Editing a minibinder against a Hymenobacter nucleotidyl transferase domain

The surface this binder covers combines an arginine-rich helix, a strand carrying both hydrophobic and charged side chains, and neighbouring loops and helical segments. It belongs to a polymerase nucleotidyl transferase domain-containing protein from Hymenobacter, and the 69-residue binder meets it with two helices. All structures and outcomes here are computed predictions, not laboratory measurements.

Target sequence: MITEEQIQAIVQRIVAGYQPDRIILFGSYAYGTPTEDSDLDLLVIKAGIGPERAERAIAVRRLLRGAGAPMDILVRTPTEVATAAAVRFTIEAQALNEGRILYAAA

Starting binder: MTDEEFYELLEEILRFLDVEFNELKKAVHEKFPQLSEKDKITADVLIEQIRDLIKIQYIDPEFNKLDNQ

Folding the sequences together gives this model.
Amino acid sequence: MITEEQIQAIVQRIVAGYQPDRIILFGSYAYGTPTEDSDLDLLVIKAGIGPERAERAIAVRRLLRGAGAPMDILVRTPTEVATAAAVRFTIEAQALNEGRILYAAA
Amino acid sequence: MTDEEFYELLEEILRFLDVEFNELKKAVHEKFPQLSEKDKITADVLIEQIRDLIKIQYIDPEFNKLDNQ
């Protein structure tokens, strides 16, 4: 099971190295019942990044090497989140409505 | 394989998935040319939702070694 201390350490690594606008916890740790097999599901929102989703994920995953937790990290722009949320029944819609905000830039 | 080779392989697989999912979006647009621009956006979002269901868990060789020694 991933602890709150581990979650905060992961958030701090992402903030320091990637400087996102927001980080939102979704999935089992936010609104389900996590198990030992559950991933930490993070939606990382940052304006002005390039369109290649793999490059975004690679950049963040490199910051988290050795963090010791199973994670699933989605990296999106604010516009991408808004577009997906308008479609309904999307991960982004649920994360915005029910997710736990772990970080928001001032 | 070394840890470095493992990470390089993972990163290349992630890049390959970008290529394949972009080709899928194009194929859907070509197969259904009557879709409005709004509906093409909806189709792209649905494809990305399907992609996001494939949990690409962070696979870290150090993580696996830390479970039990």
């Amino acid at each position: 099971m991933i602890t709150e201390e581990q979650i905060q350490a992961i958030v701090q690594r992402i903030v320091a190295g990637y400087q996102p606008d927001r980080i939102i916890l979704f999935g089992s740790y936010a609104y389900g019942t996590p198990t030992e097999d559950s991933d930490l599901d993070l939606l990382v929102i940052k304006a002005g990044i390039g369109p290649e989703r793999a490059e975004r994920a690679i950049a963040v995953r490199r910051l988290l090497r050795g963090a010791g937790a199973p994670m699933d990290i989605l990296v999106r722009t604010p516009t991408e989140v808004a577009t997906a949320a308008a479609v309904r029944f999307t991960i982004e819609a649920q994360a915005l409505n029910e997710g736990r905000i772990l970080y928001a830039a001032a | 394989m070394t840890d470095e080779e493992f990470y390089e392989l993972l990163e290349e697989i992630l890049r390959f998935l970008d290529v394949e999912f972009n080709e899928l979006k194009k194929a859907v647009h070509e197969k259904f040319p009557q879709l409005s621009e709004k509906d093409k956006i909806t189709a792209d979002v649905l494809i990305e939702q399907i992609r996001d269901l494939i949990k690409i868990q962070y696979i870290d060789p150090e993580f696996n070694k830390l479970d039990n020694q």

Each variant is made from, and compared with, the best binder so far, called the parent sequence.

What happens with Asp18Glu+Arg51Glu, where binder Asp18 hydrogen-bonds to the target backbone at Arg53 and Ala54, and binder Arg51 only grazes Arg53? Predicted binding is essentially unchanged, and the parent sequence stays. Glu18 keeps those bonds, while Glu51 hardly reaches the arginine.

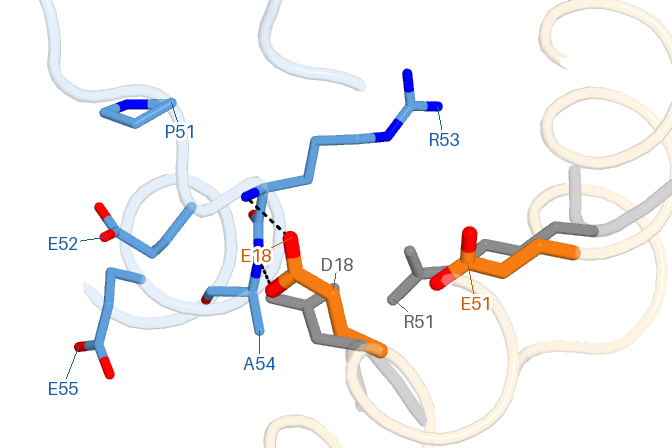
Asp18Glu+Arg51Glu near target Arg53 and Ala54, with old side chains gray, new ones orange and target residues blue. Each close-up shows one of several predicted models, with close polar atoms joined by dashes; the discussion ignores those that don't recur across predictions.

How does Glu48Asp fare, shortening a side chain that lies against target Arg53 and forms a salt bridge with it? It ranks about the same and is not kept. Aspartate makes both contacts, so either length seems to serve.

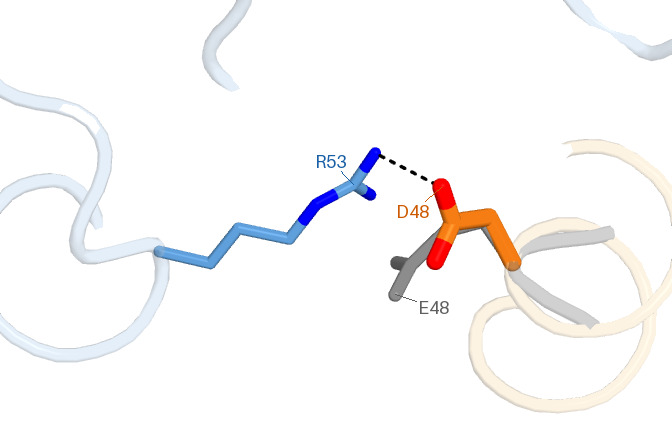
Glu48Asp beside target Arg53.

Binder Tyr7 rests on target Arg65, and binder Phe63 on the target's Gly68 to Pro70 loop, so what does Tyr7Glu+Phe63Leu do? This variant ranks far higher and becomes the parent sequence. The binder shifts: Glu7 pairs with target Arg65, Leu63 meets target Arg61, and binder Lys55 and Ile56 engage the target strand. The new seating may explain the gain, though this variant cannot separate the edits.

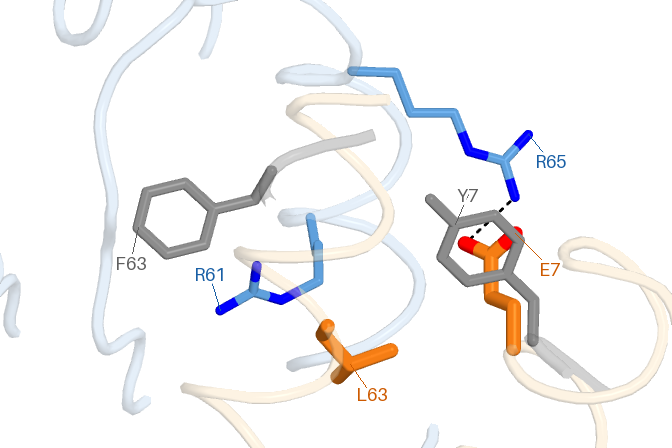
Tyr7Glu+Phe63Leu near target Arg61 and Arg65, with the old binder overlaid on the new pose.

What of Asp18Leu+Ile56Val, changing the aspartate bonded to the target backbone and an isoleucine lying on target Asp72 and Leu74? Predicted binding is greatly reduced. Leucine's side chain cannot hydrogen-bond, and valine no longer reaches Leu74; either loss could be responsible.

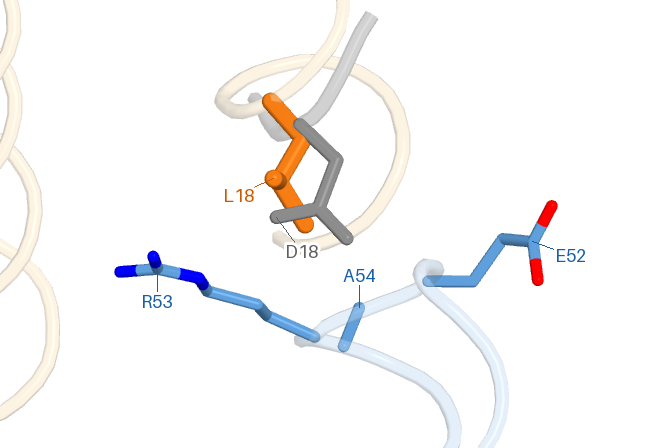
Asp18Leu beside target Glu52, Arg53 and Ala54.

What follows when Leu63Gln makes the side chain against target Arg61 polar? The variant ranks far lower. Gln63 finds no lasting partner and the binder shifts, suggesting that leucine's nonpolar contact helps hold it in place.

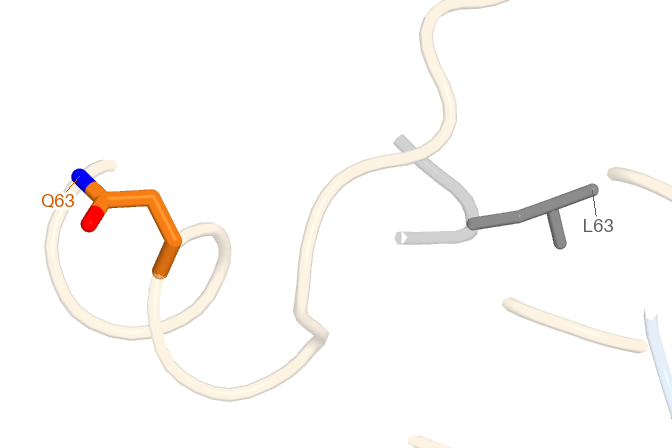
Leu63Gln, with the old binder overlaid on the new pose and no target residue near enough to draw.

Where does Glu7Asp+Asp52Leu land, given that binder Glu7 pairs with target Arg65, while binder Asp52 touches target Leu74 and pairs with Arg76? It comes out roughly level, leaving the parent sequence in place. Asp7 bridges target Arg61 and Arg65, and Leu52 nestles against target Leu74, Arg76 and Ile91. These contacts may offset the lost salt bridge.

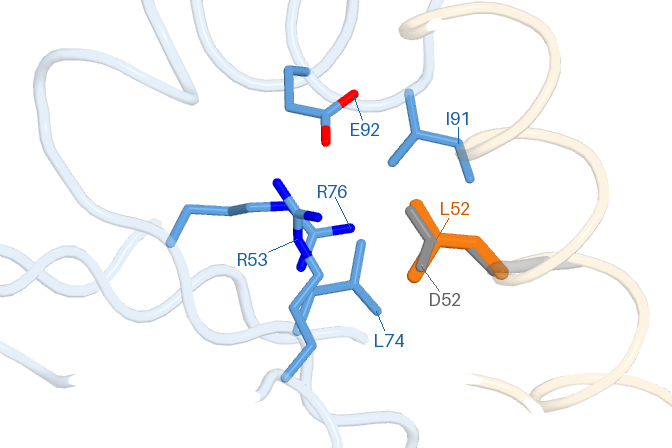
Asp52Leu among target Leu74, Arg76 and Ile91.

What does Ile56Met do where isoleucine covers target Asp72 and Leu74? Predicted binding is about the same, and isoleucine stays. Methionine keeps both contacts and also reaches target Phe26, with no evident benefit.

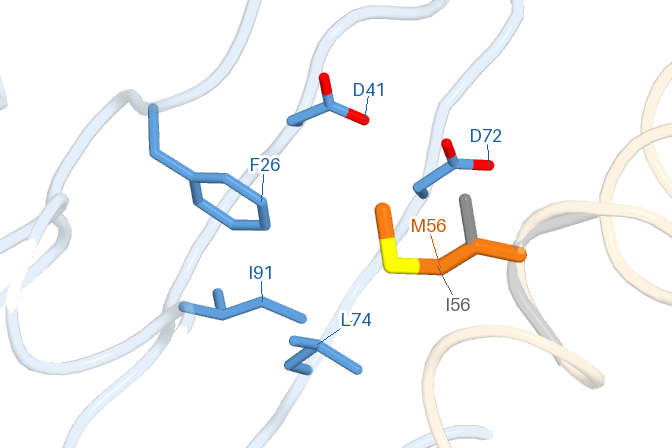
Ile56Met near target Phe26, Asp72 and Leu74.

How about Asp18Gln+Asp60Trp, replacing the backbone-bonding aspartate and another that pairs with target Arg61 beside target Asp72? The variant underperforms in silico. Gln18 preserves the backbone bonds, while Trp60 spreads over Arg61 and the strand without a salt bridge, and binder Asn64 loses its hydrogen bond to Arg61. Depriving that arginine of these partners is a plausible cost.

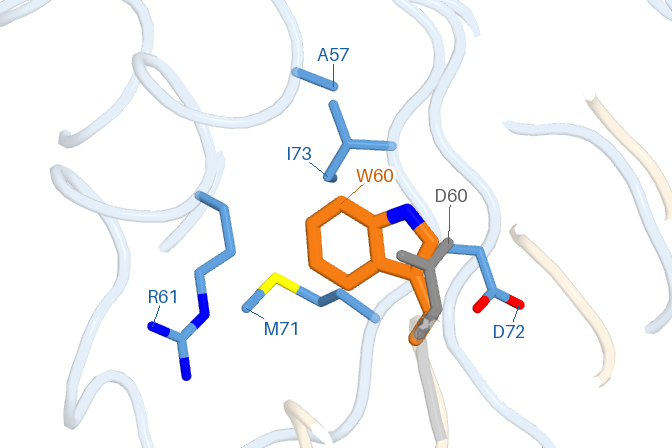
Asp60Trp near target Arg61, Met71, Asp72 and Ile73.

Does acid length matter in Glu11Asp+Asp60Glu, where binder Glu11 touches target Ile58 and pairs with Arg62, and binder Asp60 pairs with target Arg61? This variant is predicted to bind more weakly. Asp11 switches from Arg62 to Arg61, while Glu60 loses its salt bridge yet remains beside the target's negative Asp72. Total charge is unchanged, so placement probably matters.

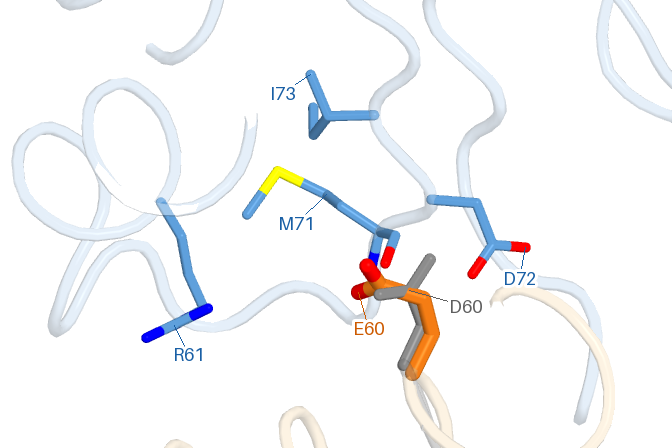
Asp60Glu near target Arg61 and Asp72.

What comes of Leu14Lys+Asp60Arg, which replaces a leucine brushing target Ala54 and Ile58 and the aspartate paired with target Arg61? It ranks far lower. No reliable pose emerges, so contacts cannot explain the result, although repulsion from the arginine-rich helix is a reasonable guess.

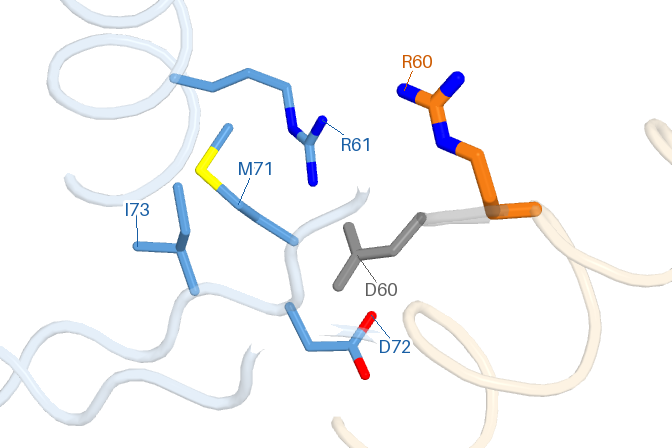
Asp60Arg near target Arg61 and Asp72, with the variant overlaid on the earlier pose.

What if Glu7Tyr restores the starting residue in place of the glutamate paired with target Arg65? Predicted binding is improved, and this becomes the parent sequence. Tyr7 lies against Arg65 while binder Glu4 takes over the salt bridge, apparently giving the arginine both packing and charge pairing. Only Phe63Leu now differs from the start, which isolates it as a favorable edit.

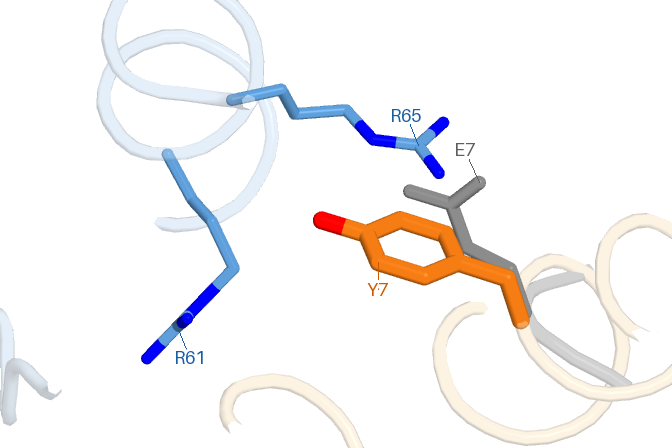
Glu7Tyr beside target Arg61 and Arg65.

How does Glu4Trp+Gln49Asp compare, when binder Glu4 pairs with target Arg65, and binder Gln49 touches target Thr90 and hydrogen-bonds to Glu92 and the Ile91 backbone? It ranks lower. Trp4 scarcely meets Arg65, and Asp49 keeps the backbone bond but puts a negative charge beside Glu92. Either change in charge could contribute.

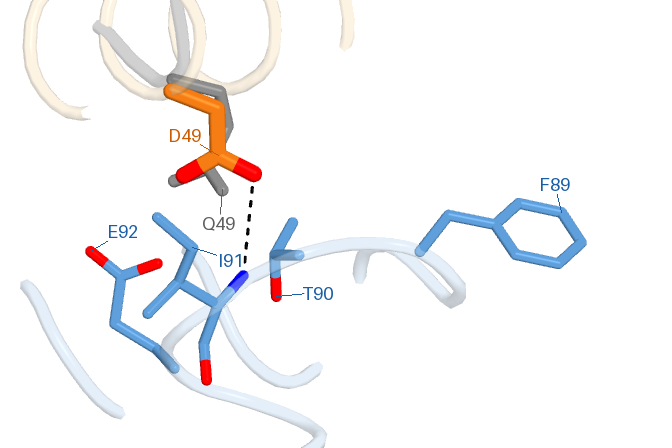
Gln49Asp near target Thr90, Ile91 and Glu92.

What does Asp18Glu+Arg51Glu do in this parent sequence, with binder Asp18 bonded to the target backbone and binder Arg51 close to the like-charged target Arg53? The variant outperforms it in silico, and both edits are carried forward. Glu18 keeps the backbone bonds and touches target Glu52, while Glu51 now forms a salt bridge with Arg53. The same pair is neutral in the starting binder, so the seating that comes with Leu63 may be what lets it help.

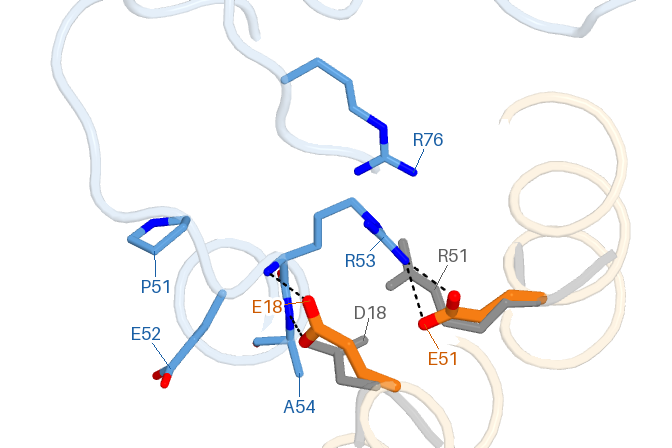
Asp18Glu+Arg51Glu near target Glu52, Arg53 and Ala54.

What about Lys55Ile+Asn64Val, given hydrogen bonds from binder Lys55 to the target's Ile73 backbone, and from binder Asn64 to target Arg61 and the Met71 backbone? The variant is predicted to bind much more weakly. Ile55 just skims target Asp72, and Val64 touches only target Pro70. The strand's exposed backbone seems to favor polar partners.

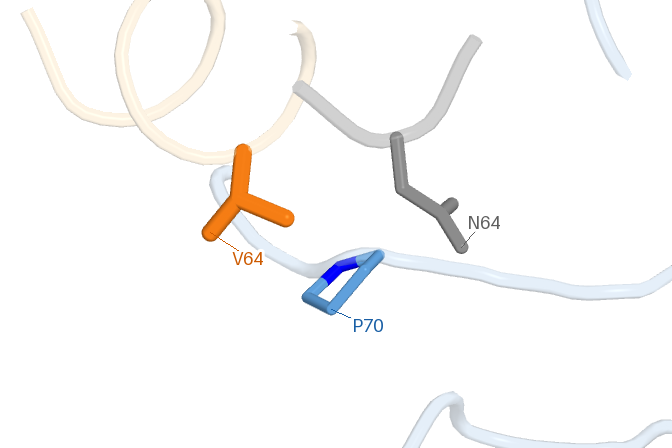
Asn64Val beside target Pro70, with the old binder overlaid on the new pose.

And how does Lys55Ser+Asp60Phe fare, replacing that same lysine and the aspartate paired with target Arg61? Its rank is about unchanged, and neither edit is kept. Ser55 makes no persistent contact, while Phe60 lies across target Arg61 and Asp72. Aromatic packing may compensate, so neither the lysine's hydrogen bond nor the aspartate's salt bridge appears indispensable.

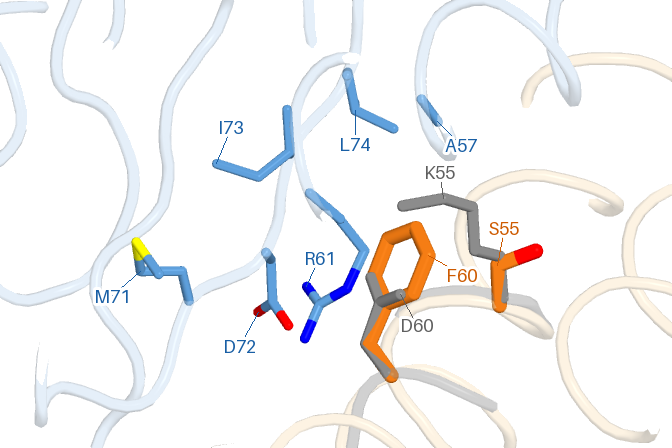
Lys55Ser+Asp60Phe near target Arg61, Asp72 and Ile73.

What results from Glu11Trp+Glu18Asp, where binder Glu11 pairs with target Arg62 and binder Glu18 holds the target backbone at Arg53 and Ala54? Predicted binding is sharply reduced. Trp11 leans on target Ile58 and Arg62 without a salt bridge, while Asp18 keeps the backbone bonds but sits near the charge of target Glu52. Lost attraction and added repulsion may both count.

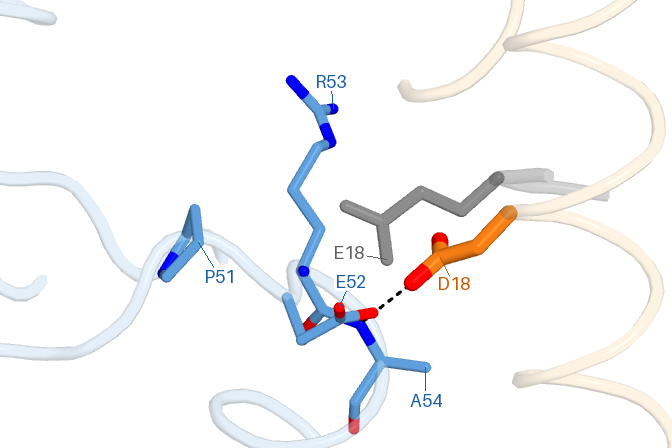
Glu18Asp beside target Glu52, Arg53 and Ala54.

Where does Asp60Asn+Leu63Phe rank, altering both the acid paired with target Arg61 and the leucine resting on it? It ranks lower. Asn60 hydrogen-bonds to target Asp72 and Phe63 still meets Arg61, but the salt bridge goes, and binder Lys55 and Ile56 each lose a strand contact. A poorer fit along the strand may be the cause.

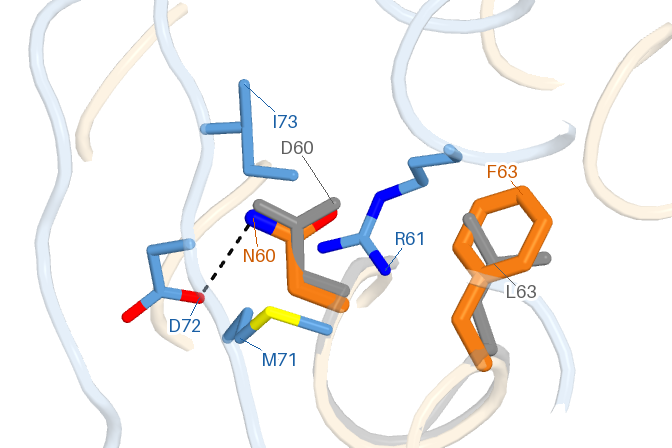
Asp60Asn+Leu63Phe near target Arg61 and Asp72.

The best design overall carries Asp18Glu+Arg51Glu+Phe63Leu. It ranks far higher than the start, and its interface is predicted with confidence.

Final binder: MTDEEFYELLEEILRFLEVEFNELKKAVHEKFPQLSEKDKITADVLIEQIEDLIKIQYIDPELNKLDNQ

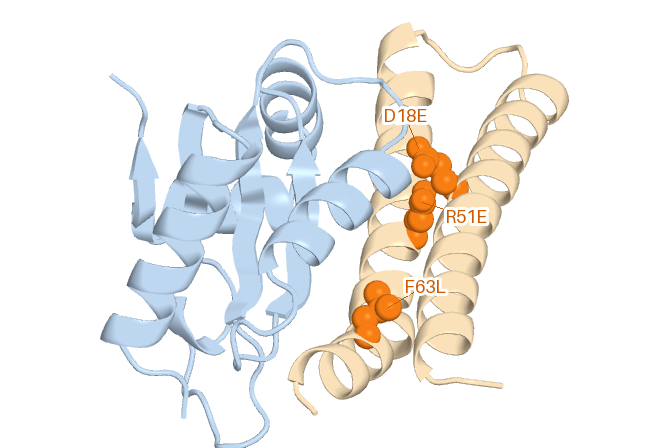
The final complex, with the target pale blue, the binder pale orange and side chains that differ from the start as orange spheres.

So what does this target want? The predictions favor well-placed acids facing its arginines, with nonpolar packing along those long side chains. The clearest preferences are binder Leu63 against target Arg61 and binder Tyr7 against target Arg65. Binder glutamates at 18 and 51 help together once Leu63 is present, one accepting backbone hydrogen bonds and the other pairing with target Arg53.

With less certainty, because the evidence comes from paired edits, the predictions favor binder Glu4 and Glu11 opposite target Arg65 and Arg62, and the hydrogen-bonding amides of binder Gln49 and Asn64. They allow either acid at binder position 48, isoleucine or methionine at 56, and aspartate at 60 or, alongside Ser55, phenylalanine. They disfavor glutamine at binder position 63 and, again judging from paired edits, nonpolar replacements at 18 or at 55 and 64, an acid beside target Glu92, and added positive charge facing the arginine-rich helix.